A methionine sits on a β-strand of the target, a PilZ domain-containing protein, between a patch of valines and leucines and a turn carrying aspartates. A minibinder of 63 residues lays its helices across this partly hydrophobic, partly acidic surface.

Target sequence: MSKHKERRYYPRTKVKLPVVRMAGDDLVDGEIEDLSLGGAFIRCSAMPNGKDNFHMVISARGRLISITGEMAWKDVHKFNNKATFRGMGVRFSQILLGDRQFLRDVIAEHHKNKFIAWLPGRRKAHPKD

Starting binder sequence: DLLELVKEVLRIAKTPEIKKEAKRRAKRIINTVIESGQGEGSYEKALEEVRELKEEVKEKNSQ

The predicted pose of the binder on its target:
């Protein structure tokens, strides 16, 4: 309930990036819908087993980023006394230093490109570009 | 994109048995790239391997 605020240490950027989560002999694919340096929201159909950290892999700009994460909260849709897991908020617990820097660059470029694409006619009124 | 291709391969698998084997193979391909330190050409080699996996899945789907 209140955990929603704690995952906001880092600004979140709306993205659409493929992700896979590895658990034992299984591979669960998903899609990142928002991303920061400290966490992400992942739309996927299967919840992690137990409370343990899990291994996930993100692909960006021809490079794989390996992250150890943990579920911080889950997005569950309840209907007719049935609960359907739709995704989760993930907190990153381990990421290599070089991969963290690369992720920062990806987020920065994505945010810049998104803003420019949306407001081409408004550039006259804004201070730069 | 490597992971988008992996997702496509898993999507086209017609049976749980085919999908399970595809997941195992894709996991090995991905882990090989990561464990290699992503040396030059490793990502491109993985792309080729996933493309081959896709064709194998298509063949198994028709058997």
């Amino acid at each position: 309930m209140s955990k929603h605020k704690e995952r906001r240490y880092y600004p979140r950027t709306k993205v659409k990036l493929p992700v896979v989560r590895m658990a034992g002999d299984d591979l669960v694919d998903g899609e990142i819908e928002d991303l920061s340096l400290g966490g992400a929201f992942i739309r996927c159909s299967a919840m992690p087993n137990g409370k343990d950290n899990f291994h996930m892999v993100i692909s960006a700009r021809g490079r794989l980023i390996s992250i150890t994460g943990e579920m911080a909260w889950k997005d569950v849709h309840k209907f007719n006394n049935k609960a359907t897991f739709r995704g989760m908020g993930v907190r990153f617990s381990q990421i290599l230093l070089g991969d963290r820097q690369f992720l920062r660059d990806v987020i920065a470029e994505h945010h810049k490109n998104k803003f420019i694409a949306w407001l081409p006619g408004r550039r006259k009124a804004h201070p730069k570009d | 994109d490597l992971l988008e291709l992996v997702k496509e391969v898993l999507r086209i698998a017609k049976t749980p048995e085919i999908k399970k084997e595809a997941k195992r193979r894709a996991k090995r391909i991905i882990n090989t790239v990561i464990e290699s330190g992503q040396g030059e050409g490793s990502y491109e080699k993985a792309l080729e391997e996933v493309r081959e996996l896709k064709e194998e899945v298509k063949e198994k789907n028709s058997q």

All structures and outcomes here are computed predictions, and none has been measured.

On the binder's first helix, Leu3 nestles among target Pro18, Val19, Val20, Val57, Ile58, Ser59 and Leu64. On the second, Lys27 and Ile30 meet the methionine, target Met22, while Lys23 forms a salt bridge with target Asp26. The binder's loop residue Gln38 and third-helix Tyr43 lie against target Leu64. Every mutation is in the binder, and each variant is compared with the parent, the best design up to that point.

## Variant 1: positions 7 and 10

Lys7→Glu with Leu10→Gln is predicted to be harmless. Glu7 still touches target Asp29 but loses the lysine's hydrogen bond to the backbone of target Gly30. Gln10, replacing a leucine that only grazed the target, hydrogen-bonds to Asp29. These changes on the first helix may offset each other, and the starting design remains the parent.

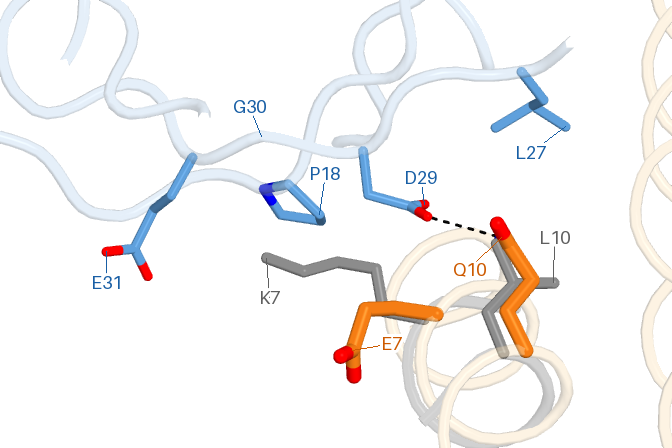
Lys7→Glu and Leu10→Gln near target Leu27, Asp29 and Gly30, with old side chains in gray, new ones in orange and target residues in blue. Here and below, any dashes link polar atoms that lie close in one sampled model; the description keeps to bonds found in a majority of the models.

## Variant 2: positions 7 and 27

Together, Lys7→Ala and Lys27→Ile are predicted to be helpful. Both lysines give up hydrogen bonds to the target backbone, at Gly30 and Gly24 respectively. Ala7 stays against target Asp29, while Ile27 keeps target Met22 and adds Asp25, Asp26 and Leu27. Binder Val6 and Arg24 also gain contacts, with target Leu27 and Asp25 respectively. Closer packing plausibly outweighs the lost bonds, and this variant becomes the parent.

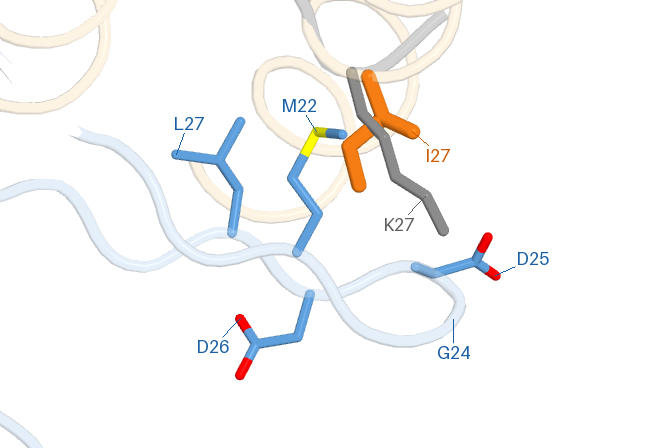
Lys27→Ile beside target Met22, Gly24, Asp25, Asp26 and Leu27.

## Variant 3: positions 7 and 33

Ala7→Asn and Val33→Phe are predicted to be harmful as a pair. Asn7 still meets target Asp29, and Phe33 still meets target Leu64. Elsewhere, binder Val6, Ile30 and Tyr43 lose target Leu27, Val57 and Gly62 respectively. The larger side chains find no new partners and may push their neighbors away.

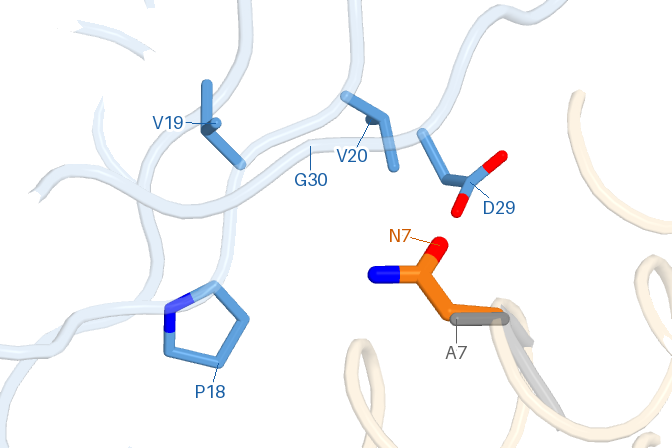
Ala7→Asn near target Val20, Asp29 and Gly30.

## Variant 4: positions 31 and 34

Combining Asn31→Lys with Ile34→Leu is predicted to be harmless. On the second helix, Lys31 rests against target Met22, which the asparagine only brushed. Leu34 keeps target Leu64 and Ser66 but lets go of Val57. With packing gained in one place and lost in another, the parent stays.

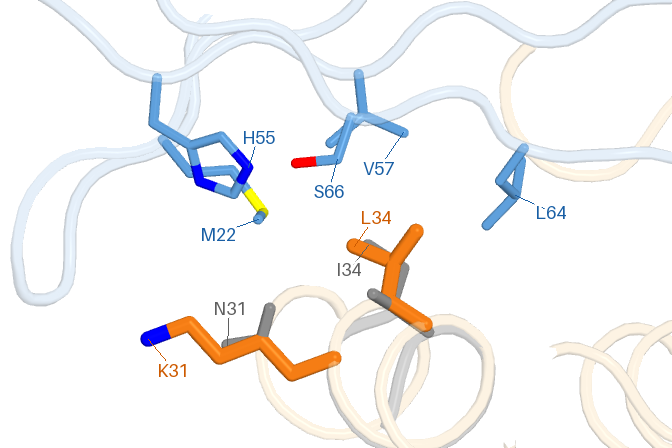
Ile34→Leu and Asn31→Lys with target Met22, Val57, Leu64 and Ser66.

## Variant 5: positions 4 and 27

The prediction for Glu4→Ile with Ile27→Lys is harmful. Ile4 touches target Pro18 just as the glutamate did. The restored Lys27 regains its bond to target Gly24 but leaves Asp25, Asp26 and Leu27, and the contacts from binder Val6 and Arg24 disappear. This mirrors variant 2 and suggests that compact packing suits position 27, though Ile4 may share the cost.

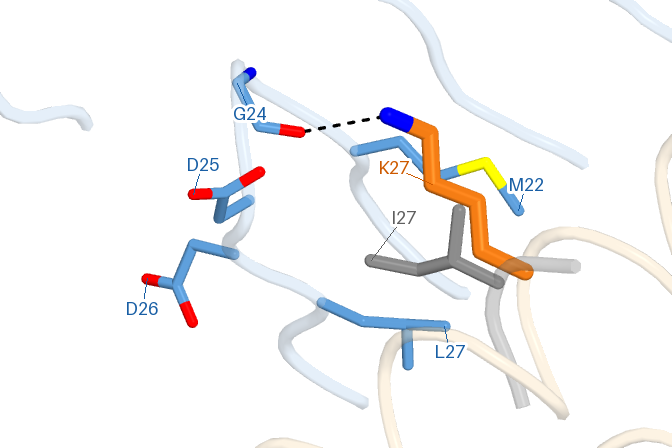
Ile27→Lys beside target Met22, Gly24, Asp25, Asp26 and Leu27.

## Variant 6: positions 3 and 31

Leu3→Ile and Asn31→Trp together are predicted to be harmless, leaving the parent in place. Isoleucine has leucine's volume and keeps all its partners in the hydrophobic patch. Trp31 reaches target Met22 and His55, and binder Tyr43 gains target Ser59, while binder Arg24 leaves target Asp25. Position 31 seems to have room for bulk without clearly profiting from it.

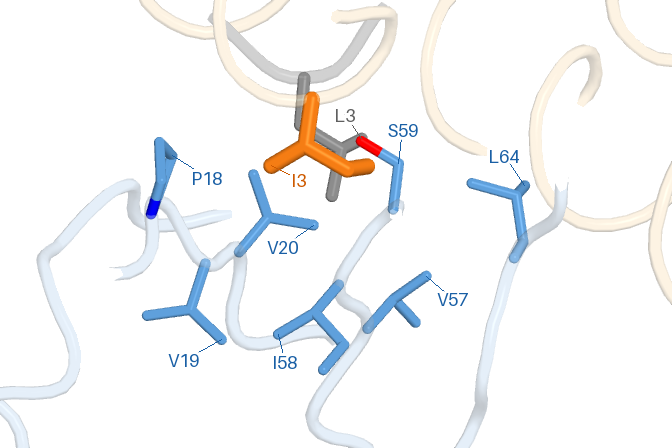
Leu3→Ile among target Pro18, Val20, Val57, Ser59 and Leu64.

## Variant 7: positions 30 and 43

Ile30→Tyr with Tyr43→Gly is predicted to be very harmful. Tyr30 abandons target Met22 and Val57 for Val20, Leu27 and Leu64, and Gly43 makes no lasting contact. Binder Leu3 loses target Ile58 and Leu64, and binder Glu4 loses target Pro18. A ring may crowd the center of the interface, while glycine may destabilize the third helix.

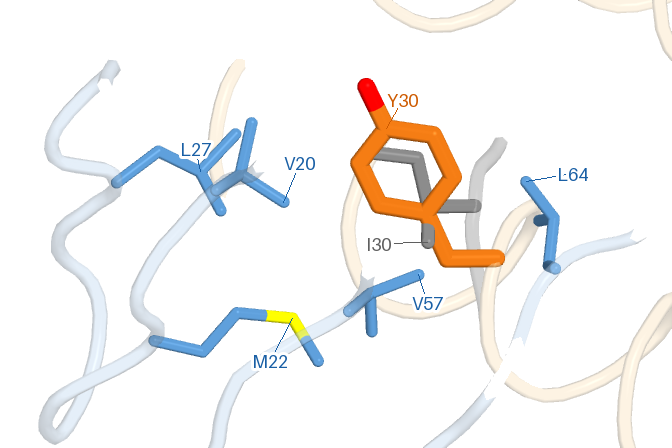
Ile30→Tyr with target Val20, Met22, Leu27, Val57 and Leu64.

## Variant 8: positions 3 and 10

For Leu3→Ala with Leu10→Ser, the predicted effect is severely harmful. Ala3 retains only target Ile58 and a backbone hydrogen bond to Ser59, and Ser10 has no steady partner. Binder Arg24 and Ile34 also lose target Asp25 and Val57 respectively. A methyl group probably leaves the hydrophobic patch unfilled, although the serine may contribute too.

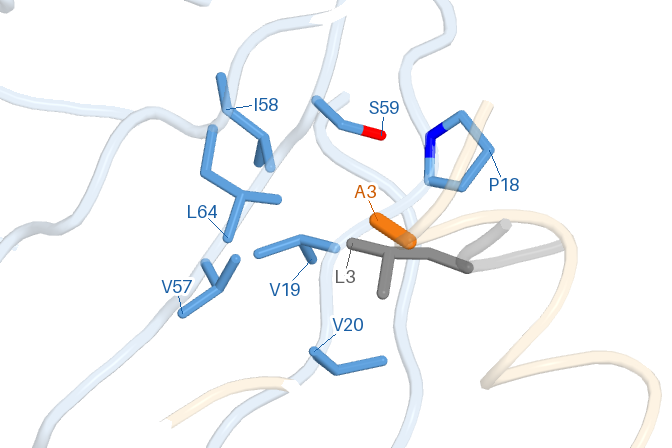
Leu3→Ala among target Pro18, Val20, Val57, Ile58, Ser59 and Leu64.

## Variant 9: positions 38 and 43

Gln38→Val plus Tyr43→Ser is predicted to be harmless. Val38 gives up both the packing against target Leu64 and the hydrogen bond to its backbone. Ser43 merely skims target Gly62, where the tyrosine covered Gly62 and Leu64. These edge contacts appear dispensable, but removing them brings no gain, so the parent is kept.

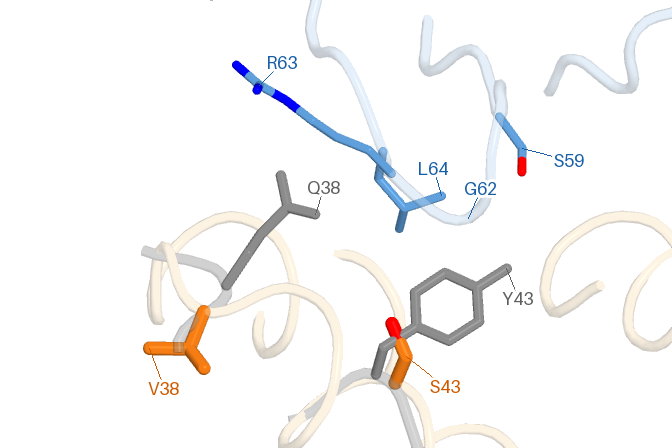
Tyr43→Ser and Gln38→Val near target Gly62, Arg63 and Leu64.

## Variant 10: positions 27 and 30

Trimming two side chains, through Ile27→Val and Ile30→Val, is predicted to be harmless. Val27 holds target Met22, Asp25 and Leu27, losing only Asp26, and Val30 keeps Met22 and Val57. Valine shares isoleucine's branched, nonpolar shape, which probably preserves the fit. The parent retains its isoleucines.

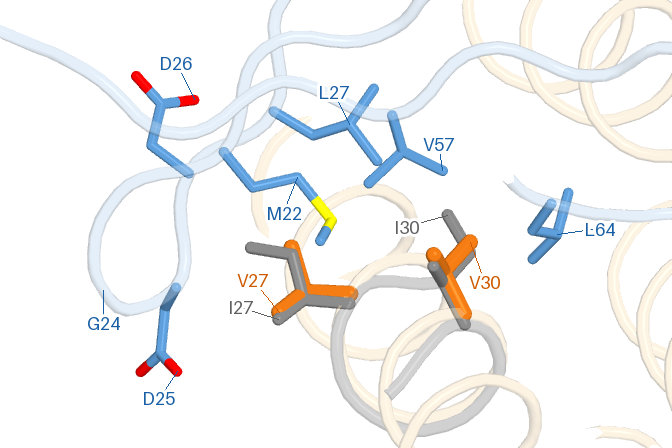
Ile27→Val and Ile30→Val with target Met22, Asp25, Asp26, Leu27 and Val57.

## Variant 11: positions 4 and 28

The pair Glu4→Lys and Arg28→Lys is predicted to be harmless, and the parent is unchanged. Lys4 leans on target Pro18 as the glutamate did, and neither residue at position 28 engages the target steadily. Tolerance of a charge reversal suggests that position 4 meets the proline mainly through the hydrocarbon part of its side chain.

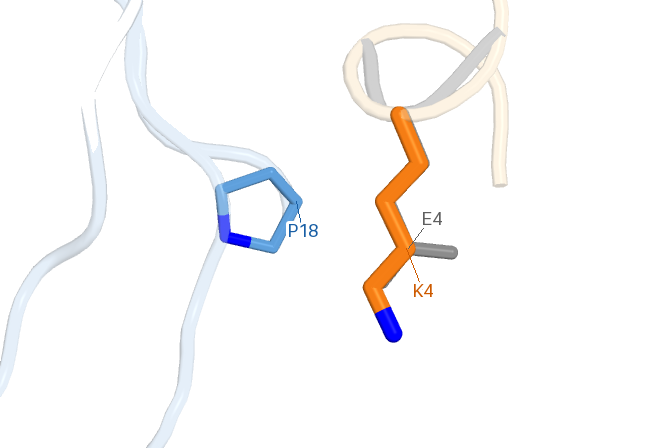
Glu4→Lys beside target Pro18.

## Variant 12: positions 1 and 24

Asp1→Leu with Arg24→His is predicted to be harmful. At the binder's N-terminus, Asp1 touched target Pro18 and hydrogen-bonded to Ser59, whereas Leu1 only brushes the serine. His24 still contacts target Asp25 but is largely uncharged at neutral pH. Either the lost bond or the weaker attraction to the acidic turn could be responsible.

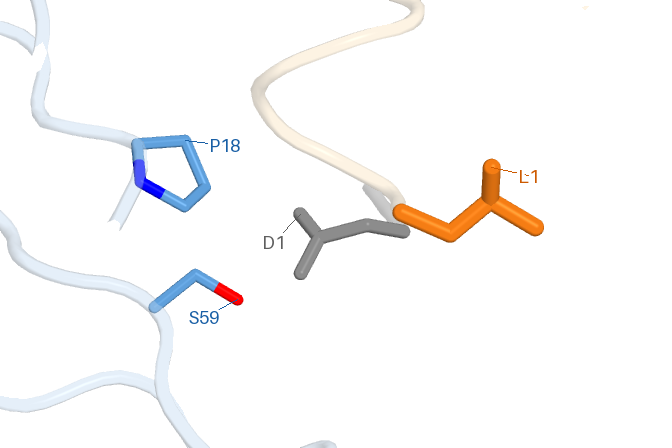
Asp1→Leu near target Pro18 and Ser59.

## Variant 13: positions 23 and 24

Introducing Lys23→His and Arg24→Tyr is predicted to be strongly harmful. His23 still touches target Leu27, but trades the salt bridge to Asp26 and the bond to the Leu27 backbone for a bond to the Asp25 backbone. Tyr24 hardly reaches Asp25. Binder Ile27 loses target Asp26, though binder Leu10 gains target Leu27. Removing both positive charges probably leaves the aspartates poorly matched.

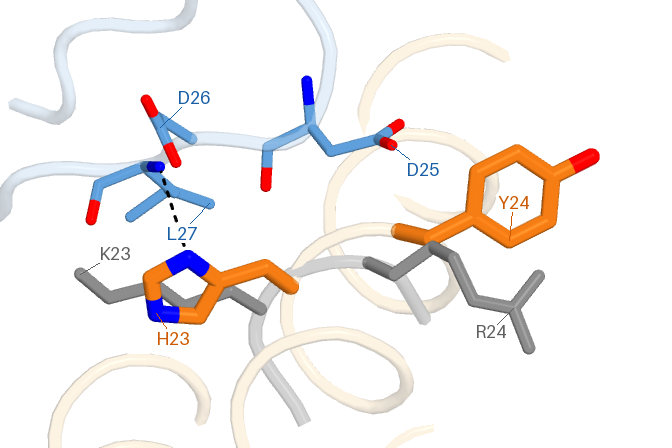
Lys23→His and Arg24→Tyr facing target Asp25, Asp26 and Leu27.

## Variant 14: positions 24 and 27

Arg24→Asn and Ile27→Tyr are jointly predicted to be harmful. The short, neutral Asn24 scarcely touches target Asp25. Tyr27 keeps target Met22, Asp25 and Leu27 and hydrogen-bonds to the Gly24 backbone, but loses Asp26. On the first helix, Leu3 and Val6 lose target Leu64 and Leu27 respectively, hinting that the ring shifts the binder's seating.

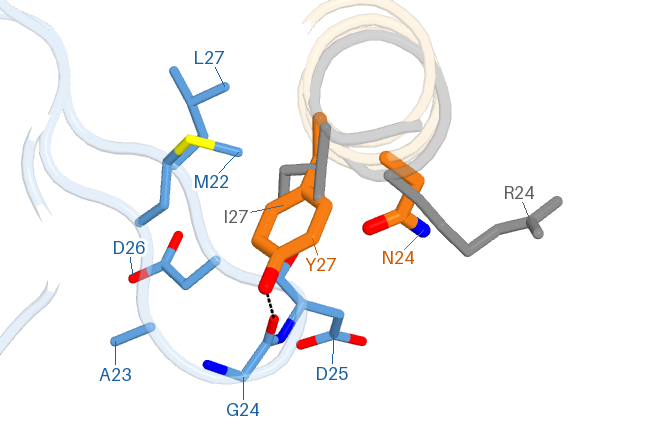
Ile27→Tyr and Arg24→Asn with target Met22, Gly24, Asp25, Asp26 and Leu27.

## Variant 15: positions 3 and 10

Leu3→Phe with Leu10→Ile is predicted to be harmful. Phe3 reaches all the leucine's partners, and Ile10 remains marginal, near target Leu27. However, binder Asp1 loses its bond to target Ser59, and binder Glu4 leaves target Pro18. The ring may fit only by lifting the start of the helix.

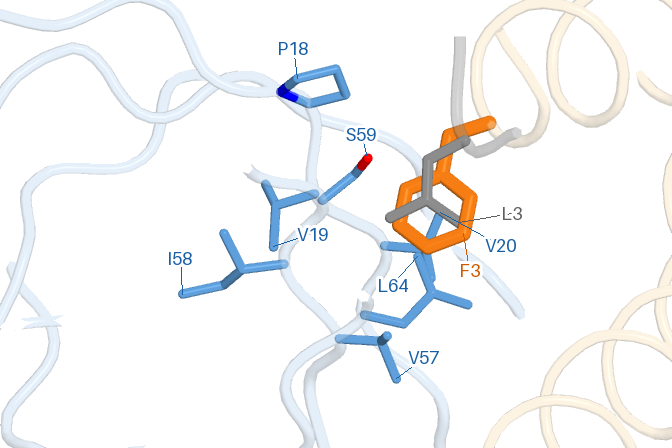
Leu3→Phe among target Pro18, Val20, Val57, Ser59 and Leu64.

## Variant 16: positions 23 and 24

Paired with Arg24→Tyr, Lys23→Arg is predicted to be harmful. Arg23 lies against target Asp26 and Leu27 without the salt bridge or backbone bond. Tyr24 again only grazes target Asp25, and binder Val6 loses target Leu27. The setback is smaller than in variant 13, which differs only in having His23, so keeping a positive charge may soften the loss.

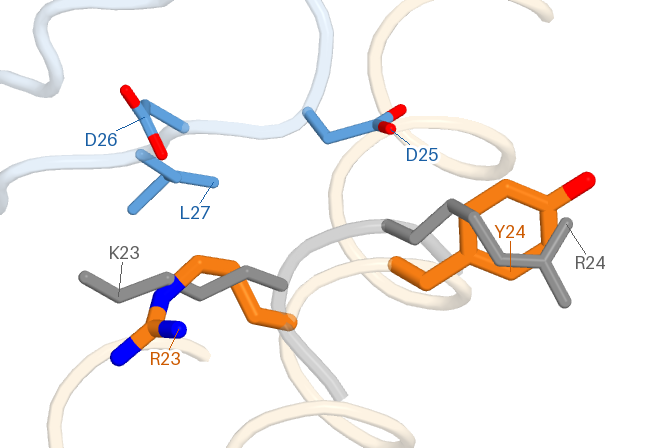
Lys23→Arg and Arg24→Tyr facing target Asp25, Asp26 and Leu27.

## Variant 17: positions 10 and 23

The predicted result of Leu10→His with Lys23→Arg is very harmful. Arg23 again touches target Asp26 and Leu27 without the lysine's polar bonds, this time with binder Arg24 intact. His10 loses the leucine's light contact with target Leu27 and Asp29. Lysine's geometry seems to matter, but these contacts do not fully explain so large a drop.

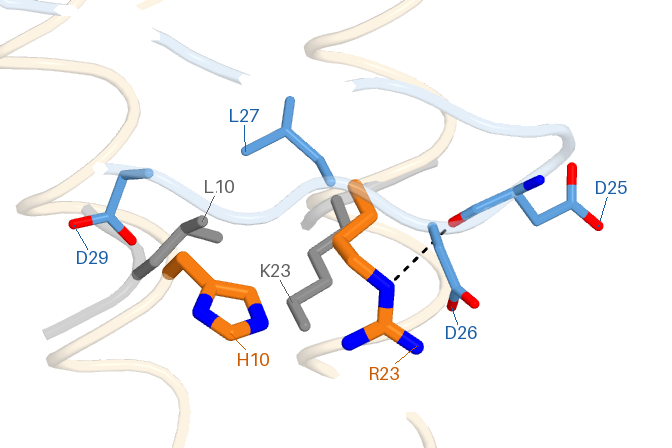
Lys23→Arg and Leu10→His near target Asp26, Leu27 and Asp29.

## Variant 18: positions 3 and 34

Leu3→Trp together with Ile34→Leu is predicted to be harmful. Trp3 hydrogen-bonds to the backbone of target Val57 but loses Ile58. Leu34 adds target Ile65, and binder Gln38 gains target Arg63, while binder Ile27 loses target Asp26. As with Phe3, binder Asp1 and Glu4 lose their links to target Ser59 and Pro18. Since Leu34 was tolerated in variant 4, the oversized ring is the likelier cause.

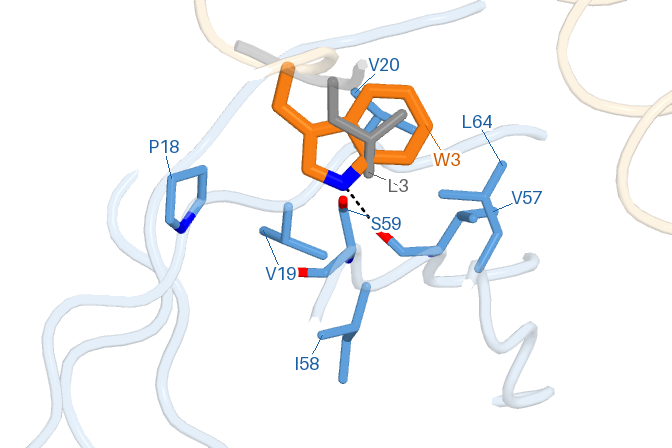
Leu3→Trp among target Pro18, Val20, Val57, Ile58, Ser59 and Leu64.

## Variant 19: positions 34 and 43

Ile34→Leu with Tyr43→Ile is predicted to be helpful. Leu34 holds target Leu64 and Ser66 but releases Val57, and Ile43 only brushes target Gly62 and Leu64. These reduced contacts do not explain the gain. Leu34 brought no net improvement in variant 4, so Ile43 or the combination may matter, perhaps through the binder's own packing. Both mutations are kept.

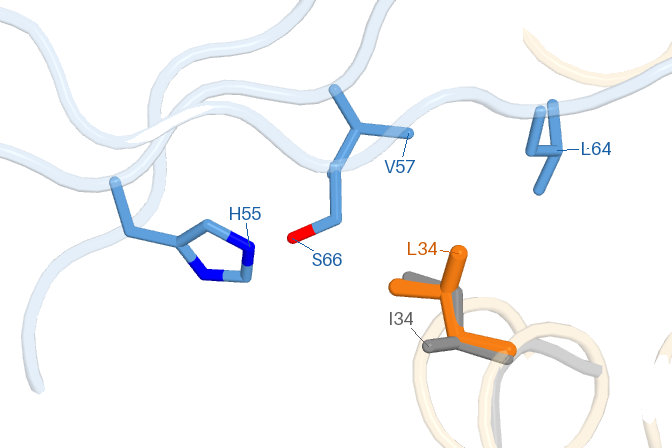
Ile34→Leu beside target Val57, Leu64 and Ser66.

## What the target asks of a binder

Variant 19 is the best design overall, carrying Lys7→Ala, Lys27→Ile, Ile34→Leu and Tyr43→Ile. It is predicted to bind better than the starting design, and its interface is modelled with confidence.

Final binder sequence: DLLELVAEVLRIAKTPEIKKEAKRRAIRIINTVLESGQGEGSIEKALEEVRELKEEVKEKNSQ

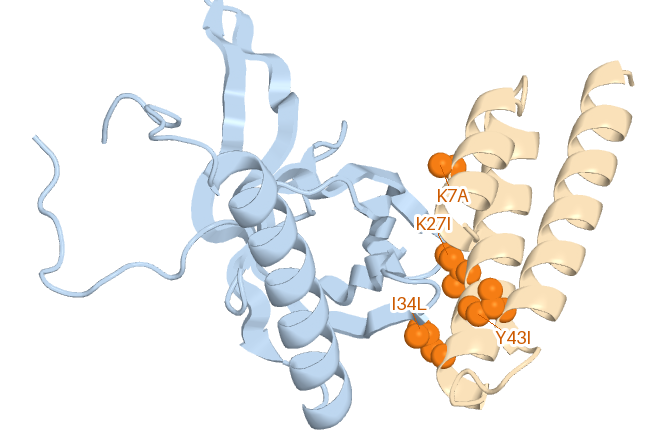
The final complex, with the target in pale blue, the binder in pale orange and side chains that differ from the start as orange spheres.

Because mutations came in pairs, preferences at single positions remain inferences. The predictions favor medium-sized aliphatic side chains at the heart of the interface. Binder position 3 suits leucine or isoleucine in the patch around target Val20, Val57 and Leu64. Positions 27 and 30 suit isoleucine or valine against target Met22, and position 34 takes leucine or isoleucine beside target Leu64.

At the acidic turn, the predictions favor binder Lys23, paired with target Asp26, and binder Arg24 beside target Asp25. The best design also keeps Asp1 bonded to target Ser59, a small alanine at position 7 and leucine at position 10. Binder positions 4, 28, 31, 38 and 43 look more permissive, though glycine at 43 is suspect.

The predictions argue against shrinking position 3 to alanine, placing aromatic rings at positions 3, 27, 30 or 33, and replacing Lys23, even with arginine. Above all, they favor a close nonpolar fit across the target's strands, with a precisely placed positive charge beside it.